Researcher: The surface this antibody Fv covers is a mostly helical patch of ClpS, a Clp protease adaptor from Bacteroidales, with a short stretch of loop alongside. The target sequence is: MSNHYFDKPDKGSNLEEKKEKTHSLILYNDDHNEYDFVIECLIDICNHAKCQAEQCTLIAHHNGKCDVKKGDLKTLDEMRNDLIIKGLNAEIVNNN

The starting Fv is: VH: QVQLQESGPGLVAPSQSLSITCTVSGFSLSRSTVNWVRQPPGKGLEWLGMIWAMGRTGYNSALKSRLSISKDNSKSQVFLKMNSLHTDDTARYYCARSEYMAIGYWGQGTTVTVSS VL: DIVLTQSPASLSASVGETVTITCRASGNIGISLAWYQQKQGKSPQLLVYYAIYLLDGVPSRFSGSGSGTQYSLKINSLQPDDFGSYYCQHYFSTPYTFGGGTKLEIK

Backbone model:
Amino acid sequence: MSNHYFDKPDKGSNLEEKKEKTHSLILYNDDHNEYDFVIECLIDICNHAKCQAEQCTLIAHHNGKCDVKKGDLKTLDEMRNDLIIKGLNAEIVNNN
Amino acid sequence: QVQLQESGPGLVAPSQSLSITCTVSGFSLSRSTVNWVRQPPGKGLEWLGMIWAMGRTGYNSALKSRLSISKDNSKSQVFLKMNSLHTDDTARYYCARSEYMAIGYWGQGTTVTVSS
Amino acid sequence: DIVLTQSPASLSASVGETVTITCRASGNIGISLAWYQQKQGKSPQLLVYYAIYLLDGVPSRFSGSGSGTQYSLKINSLQPDDFGSYYCQHYFSTPYTFGGGTKLEIK
Repeated sequence: MSNHYFDKPDKGSNLEEKKEKTHSLILYNDDHNEYDFVIECLIDICNHAKCQAEQCTLIAHHNGKCDVKKGDLKTLDEMRNDLIIKGLNAEIVNNN
Repeated sequence: QVQLQESGPGLVAPSQSLSITCTVSGFSLSRSTVNWVRQPPGKGLEWLGMIWAMGRTGYNSALKSRLSISKDNSKSQVFLKMNSLHTDDTARYYCARSEYMAIGYWGQGTTVTVSS
Repeated sequence: DIVLTQSPASLSASVGETVTITCRASGNIGISLAWYQQKQGKSPQLLVYYAIYLLDGVPSRFSGSGSGTQYSLKINSLQPDDFGSYYCQHYFSTPYTFGGGTKLEIK
């Protein structure tokens, strides 16, 4: 059965965009992972362009941490788990 | 202690293929990027290509049709193969580990002479 | 391909002098530039990464500068150990390329 009569997509699209931006994935510096490997992980797991991954890795190296992705909790949790499997140190923070 | 050592054929005839093995120690190939660089006698450095930790490769554009880089993580070896050699391929060939995306740890290199 | 043009191609200087070697890129490479020293008969050695950062163990008399398309390596108070060849190299995008080199001879 179609629900088109009750569908008002304008507010739905705004809600989906806001939901995607509620959290941040934070990468922490550590002395155990090789610099280039961190860059490779950000490219493959977080879908960074090379320059973006290099900038984030440099920031984490110098400042101790970097916000590498914003999004919804479910999407970021998948990325966080994949980074942890690679031996990286990452956590999710709530932007609210 | 990071070490890289190249082993190659020394002398190769034109039109044949070159194979060089880079044996590494003190680090894991599964977590490091390795570059290949050559230097013809009395000339400058030429980047040949690289292999990332997860196996992605990049190559010198002019040589790409003749080059192949591969590795065996369990044997700690990186391999360079170059087909269709000519005398301009005479050079010292280096394998080197990246550091900060630059080329931080170099092997001693191995000389390859392409001559009849 | 991004071409790196080094100048000068060769240079003679006395111990105690300050020298500057330049590297110009044919396109914007941001800060993705390294400098190497190669002494005769030896493998190259990394000096500077990301244009300005000295690798640990490199003497502080070396300094890198620049961004975009113009880069310099400065060597203050030259020592006898500083002679050899110097190369810039970019790693902005594949293929990576080296400059043509600068041969530094100490008088």

What does that surface offer?

Modeller: With each chain numbered sequentially, the target presents acidic E34, D36, E40, D44 and E54 among the aromatic and aliphatic side chains of Y35, F37, I39 and L58. Its K50, H61, H62 and K86 also lie in the site. Every structure and every effect on binding we discuss is computed, not measured.

Researcher: Taking the starting design as the current lead, what does heavy-chain R31A do?

Modeller: It is predicted to diminish binding greatly. In CDR-H1, the arginine hydrogen-bonds to target N33 and the backbone of target K86, and rests against target F37. The variant cannot be placed reliably, but alanine presumably lacks the reach and the donors to tie those residues together.

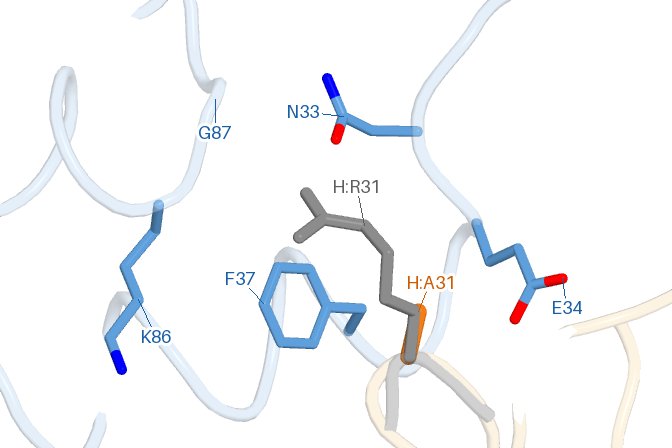
Heavy-chain R31A overlaid on the earlier pose near target N33, E34, F37 and K86, with the old side chain gray, the new one orange and target residues blue. Here and below, any dashes link polar atoms that lie close in one sampled model; only those that persist from model to model count as bonds in the text.

Researcher: How about heavy-chain Y100G, in CDR-H3?

Modeller: That ranks far worse. The tyrosine lies against target Y35 and H61, and with glycine no dependable complex emerges. Losing the ring probably removes useful packing, and glycine may also loosen the loop.

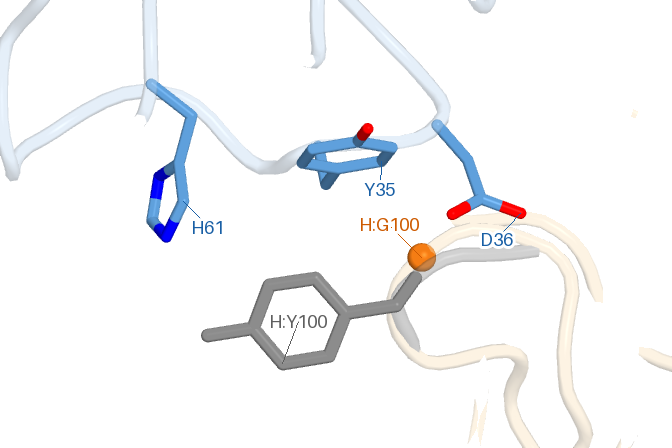
Heavy-chain Y100G overlaid on the earlier pose, with target Y35, D36 and H61.

Researcher: And heavy-chain S98E, in the same loop?

Modeller: It is computed to be highly unfavorable. Serine donates a hydrogen bond to target D36. The variant's placement is uncertain, but glutamate would bring a longer, negatively charged side chain up to that carboxylate, so repulsion and crowding are likely causes.

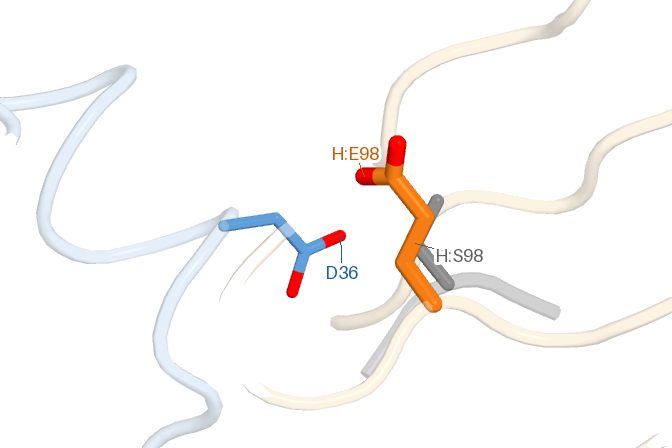
Heavy-chain S98E with target D36.

Researcher: What happens with heavy-chain E99D/M101I?

Modeller: The pair ranks worse. In CDR-H3, either acid at position 99 only grazes target D36. Isoleucine keeps methionine's backbone hydrogen bond to target D36 and its packing against D36 and I39, but loses target E54. The shorter, branched side chain may be responsible, though this round does not separate the two substitutions.

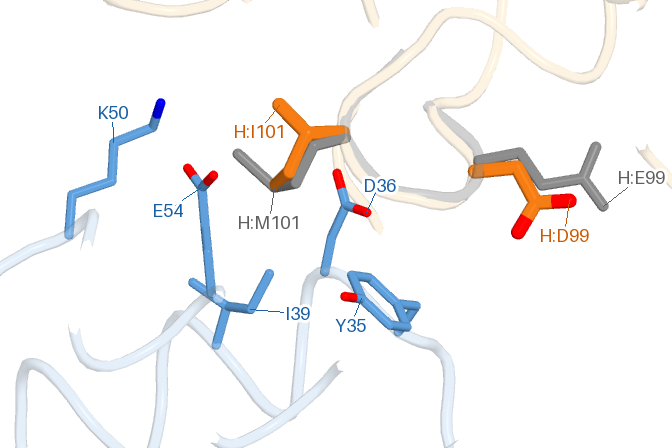
Heavy-chain E99D/M101I with target Y35, D36, I39, K50 and E54.

Researcher: What does heavy-chain S30T do?

Modeller: It is predicted to be harmless, with no real gain, so the current lead stays. Both side chains merely brush target F37 from CDR-H1, which suggests the added methyl has little to engage.

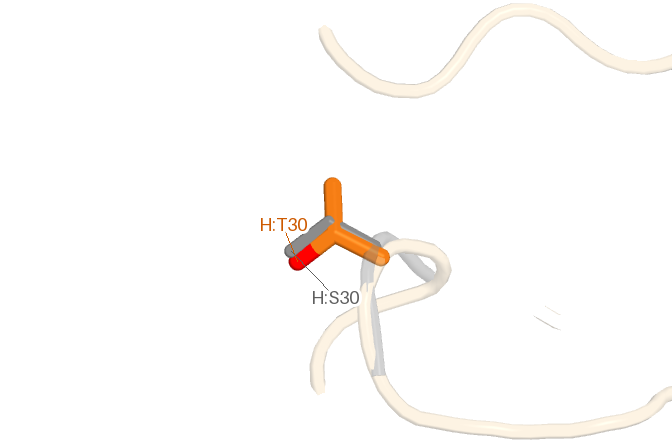
Heavy-chain S30T, with no target residue near enough to draw.

Researcher: And heavy-chain M54R, in CDR-H2?

Modeller: This substitution is predicted to be harmful. Methionine nestles against target F37, E40, C41 and K86. Arginine keeps the backbone hydrogen bond and packing with target E40 and forms a salt bridge with target D44, but gives up the other packing and puts positive charge near target K86. Neighboring heavy-chain A53 also loses its contacts with target F37 and E40. The new salt bridge apparently cannot repay those costs.

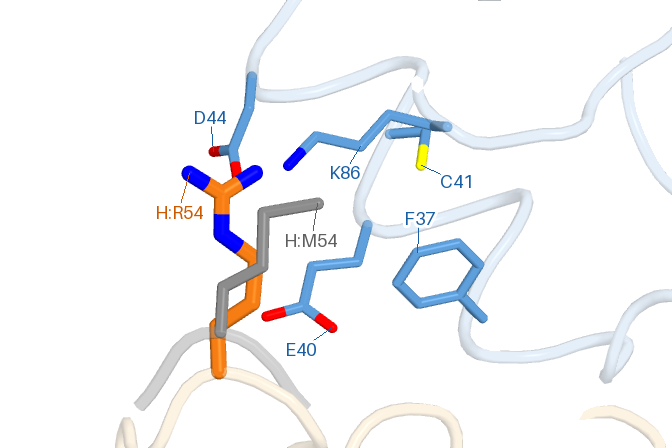
Heavy-chain M54R with target F37, E40, C41, D44 and K86.

Researcher: How does heavy-chain M101W fare?

Modeller: It ranks far worse. Methionine fits among target D36, I39 and E54, whereas tryptophan yields no trustworthy arrangement. Taken with the isoleucine variant, this suggests a space suited to a slender, flexible side chain, where a rigid double ring is too bulky.

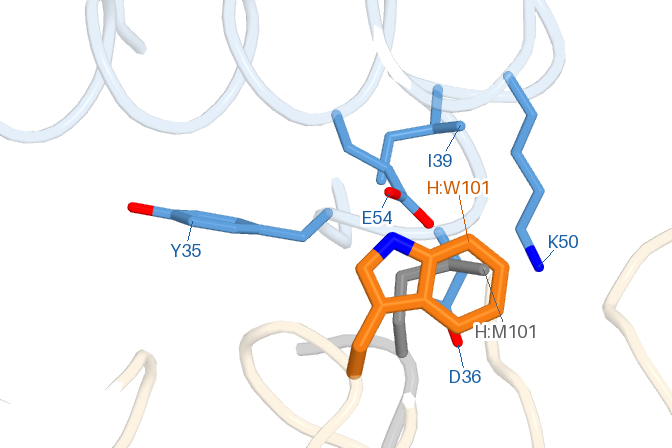
Heavy-chain M101W with target Y35, D36, I39, K50 and E54.

Researcher: What about heavy-chain R97D?

Modeller: Binding is predicted to diminish sharply. This arginine, at the base of CDR-H3, forms a salt bridge with target E34. The variant's contacts cannot be read with confidence, but reversing the charge plausibly turns attraction into repulsion and may disturb the loop.

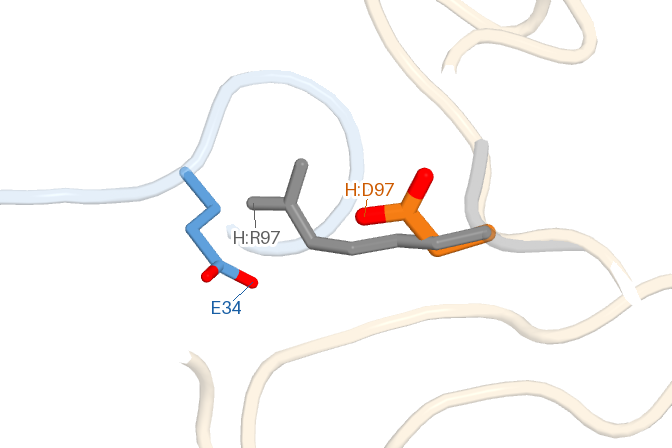
Heavy-chain R97D overlaid on the earlier pose, with target E34.

Researcher: On the other chain, what does light-chain Y91R do?

Modeller: It is computed to be strongly unfavorable. This CDR-L3 tyrosine hydrogen-bonds to target K50 through its backbone, and the variant has no reliable placement. Arginine could make the same bond, so that contact alone does not explain the result. The ring may support the loop, or the new charge may repel target K50.

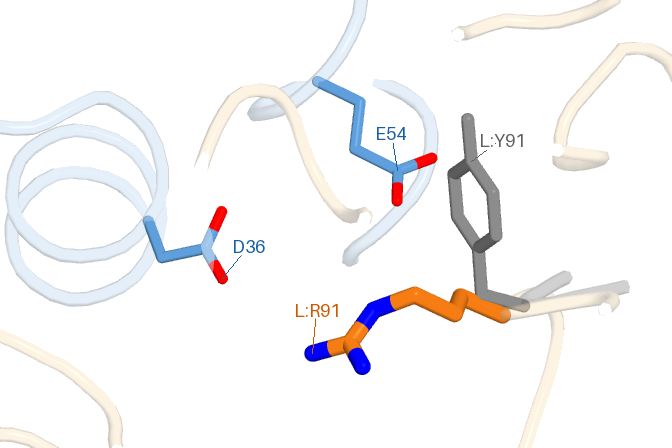
Light-chain Y91R with target D36 and E54.

Researcher: And light-chain T94D, further along that loop?

Modeller: It is predicted to boost binding, and the variant becomes the current lead. Neither threonine nor aspartate holds a lasting contact with the target, so the contacts leave the gain unexplained. Longer-range electrostatics or a shift in loop shape are possibilities.

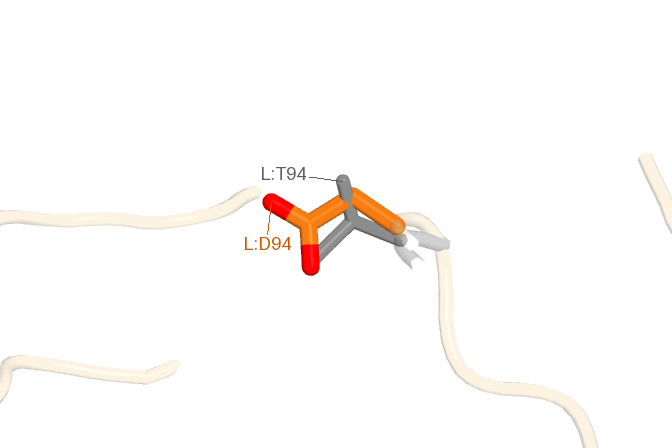
Light-chain T94D, with no target residue near enough to draw.

Researcher: Building on that, what comes of heavy-chain A53G/R56T?

Modeller: The pair ranks better, and both CDR-H2 substitutions join the current lead. Glycine keeps the backbone hydrogen bond to target E40 while giving up alanine's contact with target F37. The arginine, salt-bridged to target D44 in the starting design, only skims target I43 going into this round, and threonine makes no consistent contact. Elsewhere, heavy-chain T33 gains a hydrogen bond to target D36. Smaller residues may let the loops settle differently, but neither substitution can be credited alone.

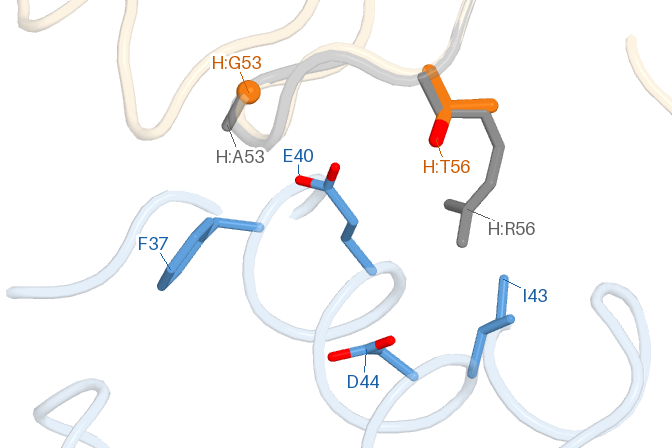
Heavy-chain A53G/R56T with target F37, E40, I43 and D44.

Researcher: What about heavy-chain Y100L/light-chain F92W?

Modeller: Together they are predicted to be harmful, and neither is kept. Leucine still meets target Y35 and H61, adding target T57 and a backbone hydrogen bond to target D36. Tryptophan stays against target C51 but loses phenylalanine's backbone hydrogen bond to target K50. Heavy-chain E99 gains packing with target Y35, while heavy-chain M54 loses it with target C41, and heavy-chain M101 with target Y35 and D36. The losses seem to outweigh the gains, though either substitution could be responsible.

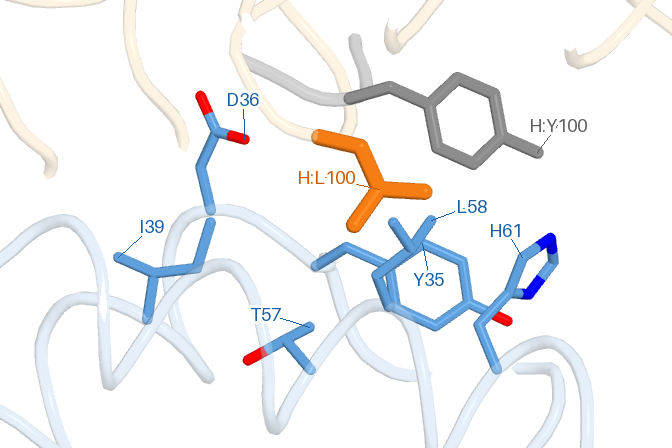
Heavy-chain Y100L with target Y35, D36, I39, T57, L58 and H61.

Researcher: How does light-chain Y53F compare?

Modeller: It ranks about level, leaving the current lead unchanged. The CDR-L2 tyrosine leans on target L58 and H62, while phenylalanine retains only H62. The hydroxyl and the extra contact appear to matter little.

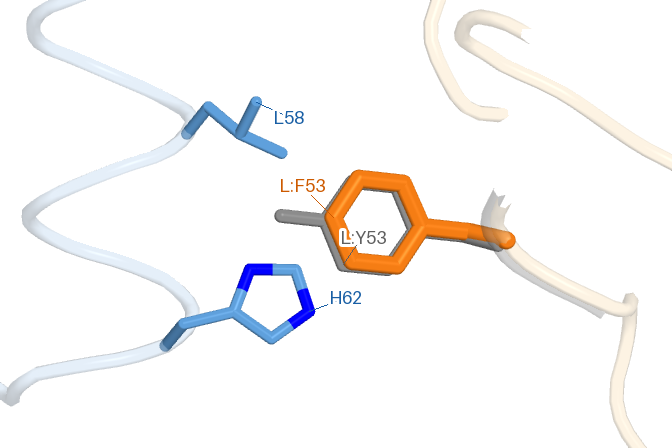
Light-chain Y53F with target L58 and H62.

Researcher: And heavy-chain S32R/G55N?

Modeller: That combination is computed to be unfavorable and is dropped. In CDR-H1, arginine lies against target E34, which serine scarcely reaches, and heavy-chain R31 gains packing there too. In CDR-H2, position 55 only grazes target E40 either way. These contacts do not account for the decline. Replacing glycine might strain its loop, but the round does not isolate that effect.

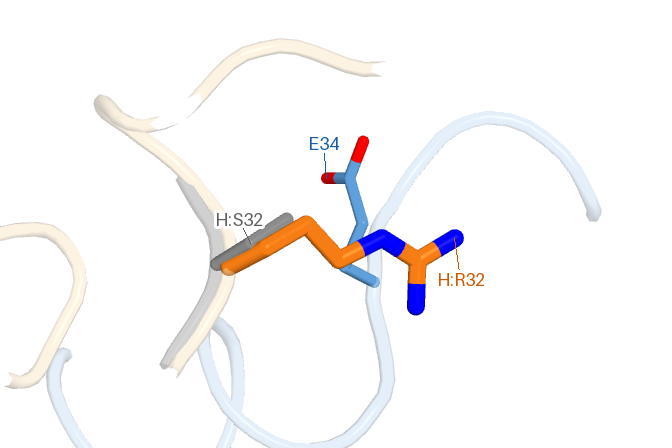
Heavy-chain S32R with target E34.

Researcher: What does heavy-chain T33I do?

Modeller: It is predicted to be helpful and enters the current lead. In CDR-H1, threonine both touches and hydrogen-bonds to target D36, and isoleucine keeps only the packing. Heavy-chain R31 gains packing with target E34, and heavy-chain W52 with target I43. Meanwhile heavy-chain S98 loses its hydrogen bond to target D36, and heavy-chain M101 its contact with target Y35. A snugger nonpolar fit may outweigh the lost hydrogen bonds.

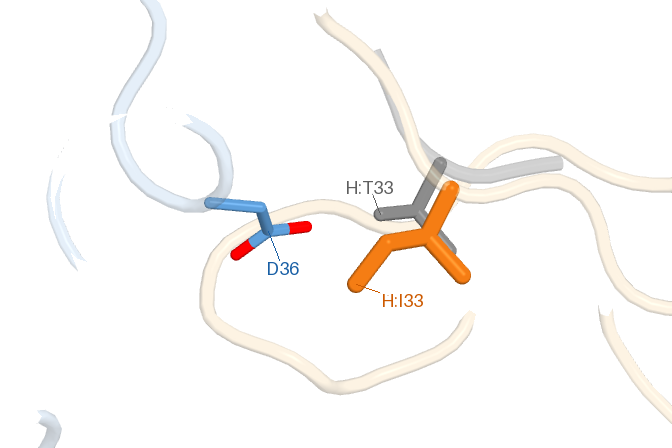
Heavy-chain T33I with target D36.

Researcher: Which design ranks best overall?

Modeller: The one carrying heavy-chain T33I/A53G/R56T and light-chain T94D. It ranks far better than the start, and its interface is predicted with confidence. Its sequence is: VH: QVQLQESGPGLVAPSQSLSITCTVSGFSLSRSIVNWVRQPPGKGLEWLGMIWGMGTTGYNSALKSRLSISKDNSKSQVFLKMNSLHTDDTARYYCARSEYMAIGYWGQGTTVTVSS VL: DIVLTQSPASLSASVGETVTITCRASGNIGISLAWYQQKQGKSPQLLVYYAIYLLDGVPSRFSGSGSGTQYSLKINSLQPDDFGSYYCQHYFSDPYTFGGGTKLEIK

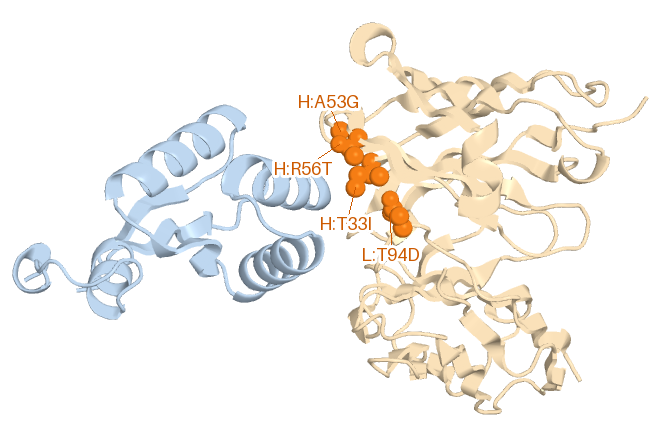
The whole final complex, with the target pale blue, the binder pale orange and side chains that differ from the start as orange spheres.

Researcher: So what does this target want from a binder?

Modeller: The predictions favor aromatic and flexible nonpolar side chains across the helices, with backbone hydrogen bonds meeting the charged residues. In the final model, heavy-chain G53 and M54 make those bonds to target E40, heavy-chain Y100 and M101 to target D36, and light-chain Y91 and F92 to target K50. Heavy-chain W52 covers target I39, E40 and I43, and light-chain Y50 covers target Y35, E54 and L58, though neither is tested by substitution.

Among the variants tried, they favor the long, hydrogen-bonding heavy-chain R31, methionine at heavy-chain 54 and 101, and tyrosine at heavy-chain 100 and light-chain 91. Heavy-chain 97 prefers arginine to aspartate, although heavy-chain R31 holds the salt bridge to target E34 in the final model. They also favor isoleucine at heavy-chain 33, smaller residues at heavy-chain 53 and 56 taken together, and aspartate at light-chain 94.

They argue against acids at heavy-chain 97 and 98, facing target E34 and D36, against arginine at heavy-chain 54 or light-chain 91, against a bulky ring at heavy-chain 101, and against trimming away the side chains at heavy-chain 31 and 100.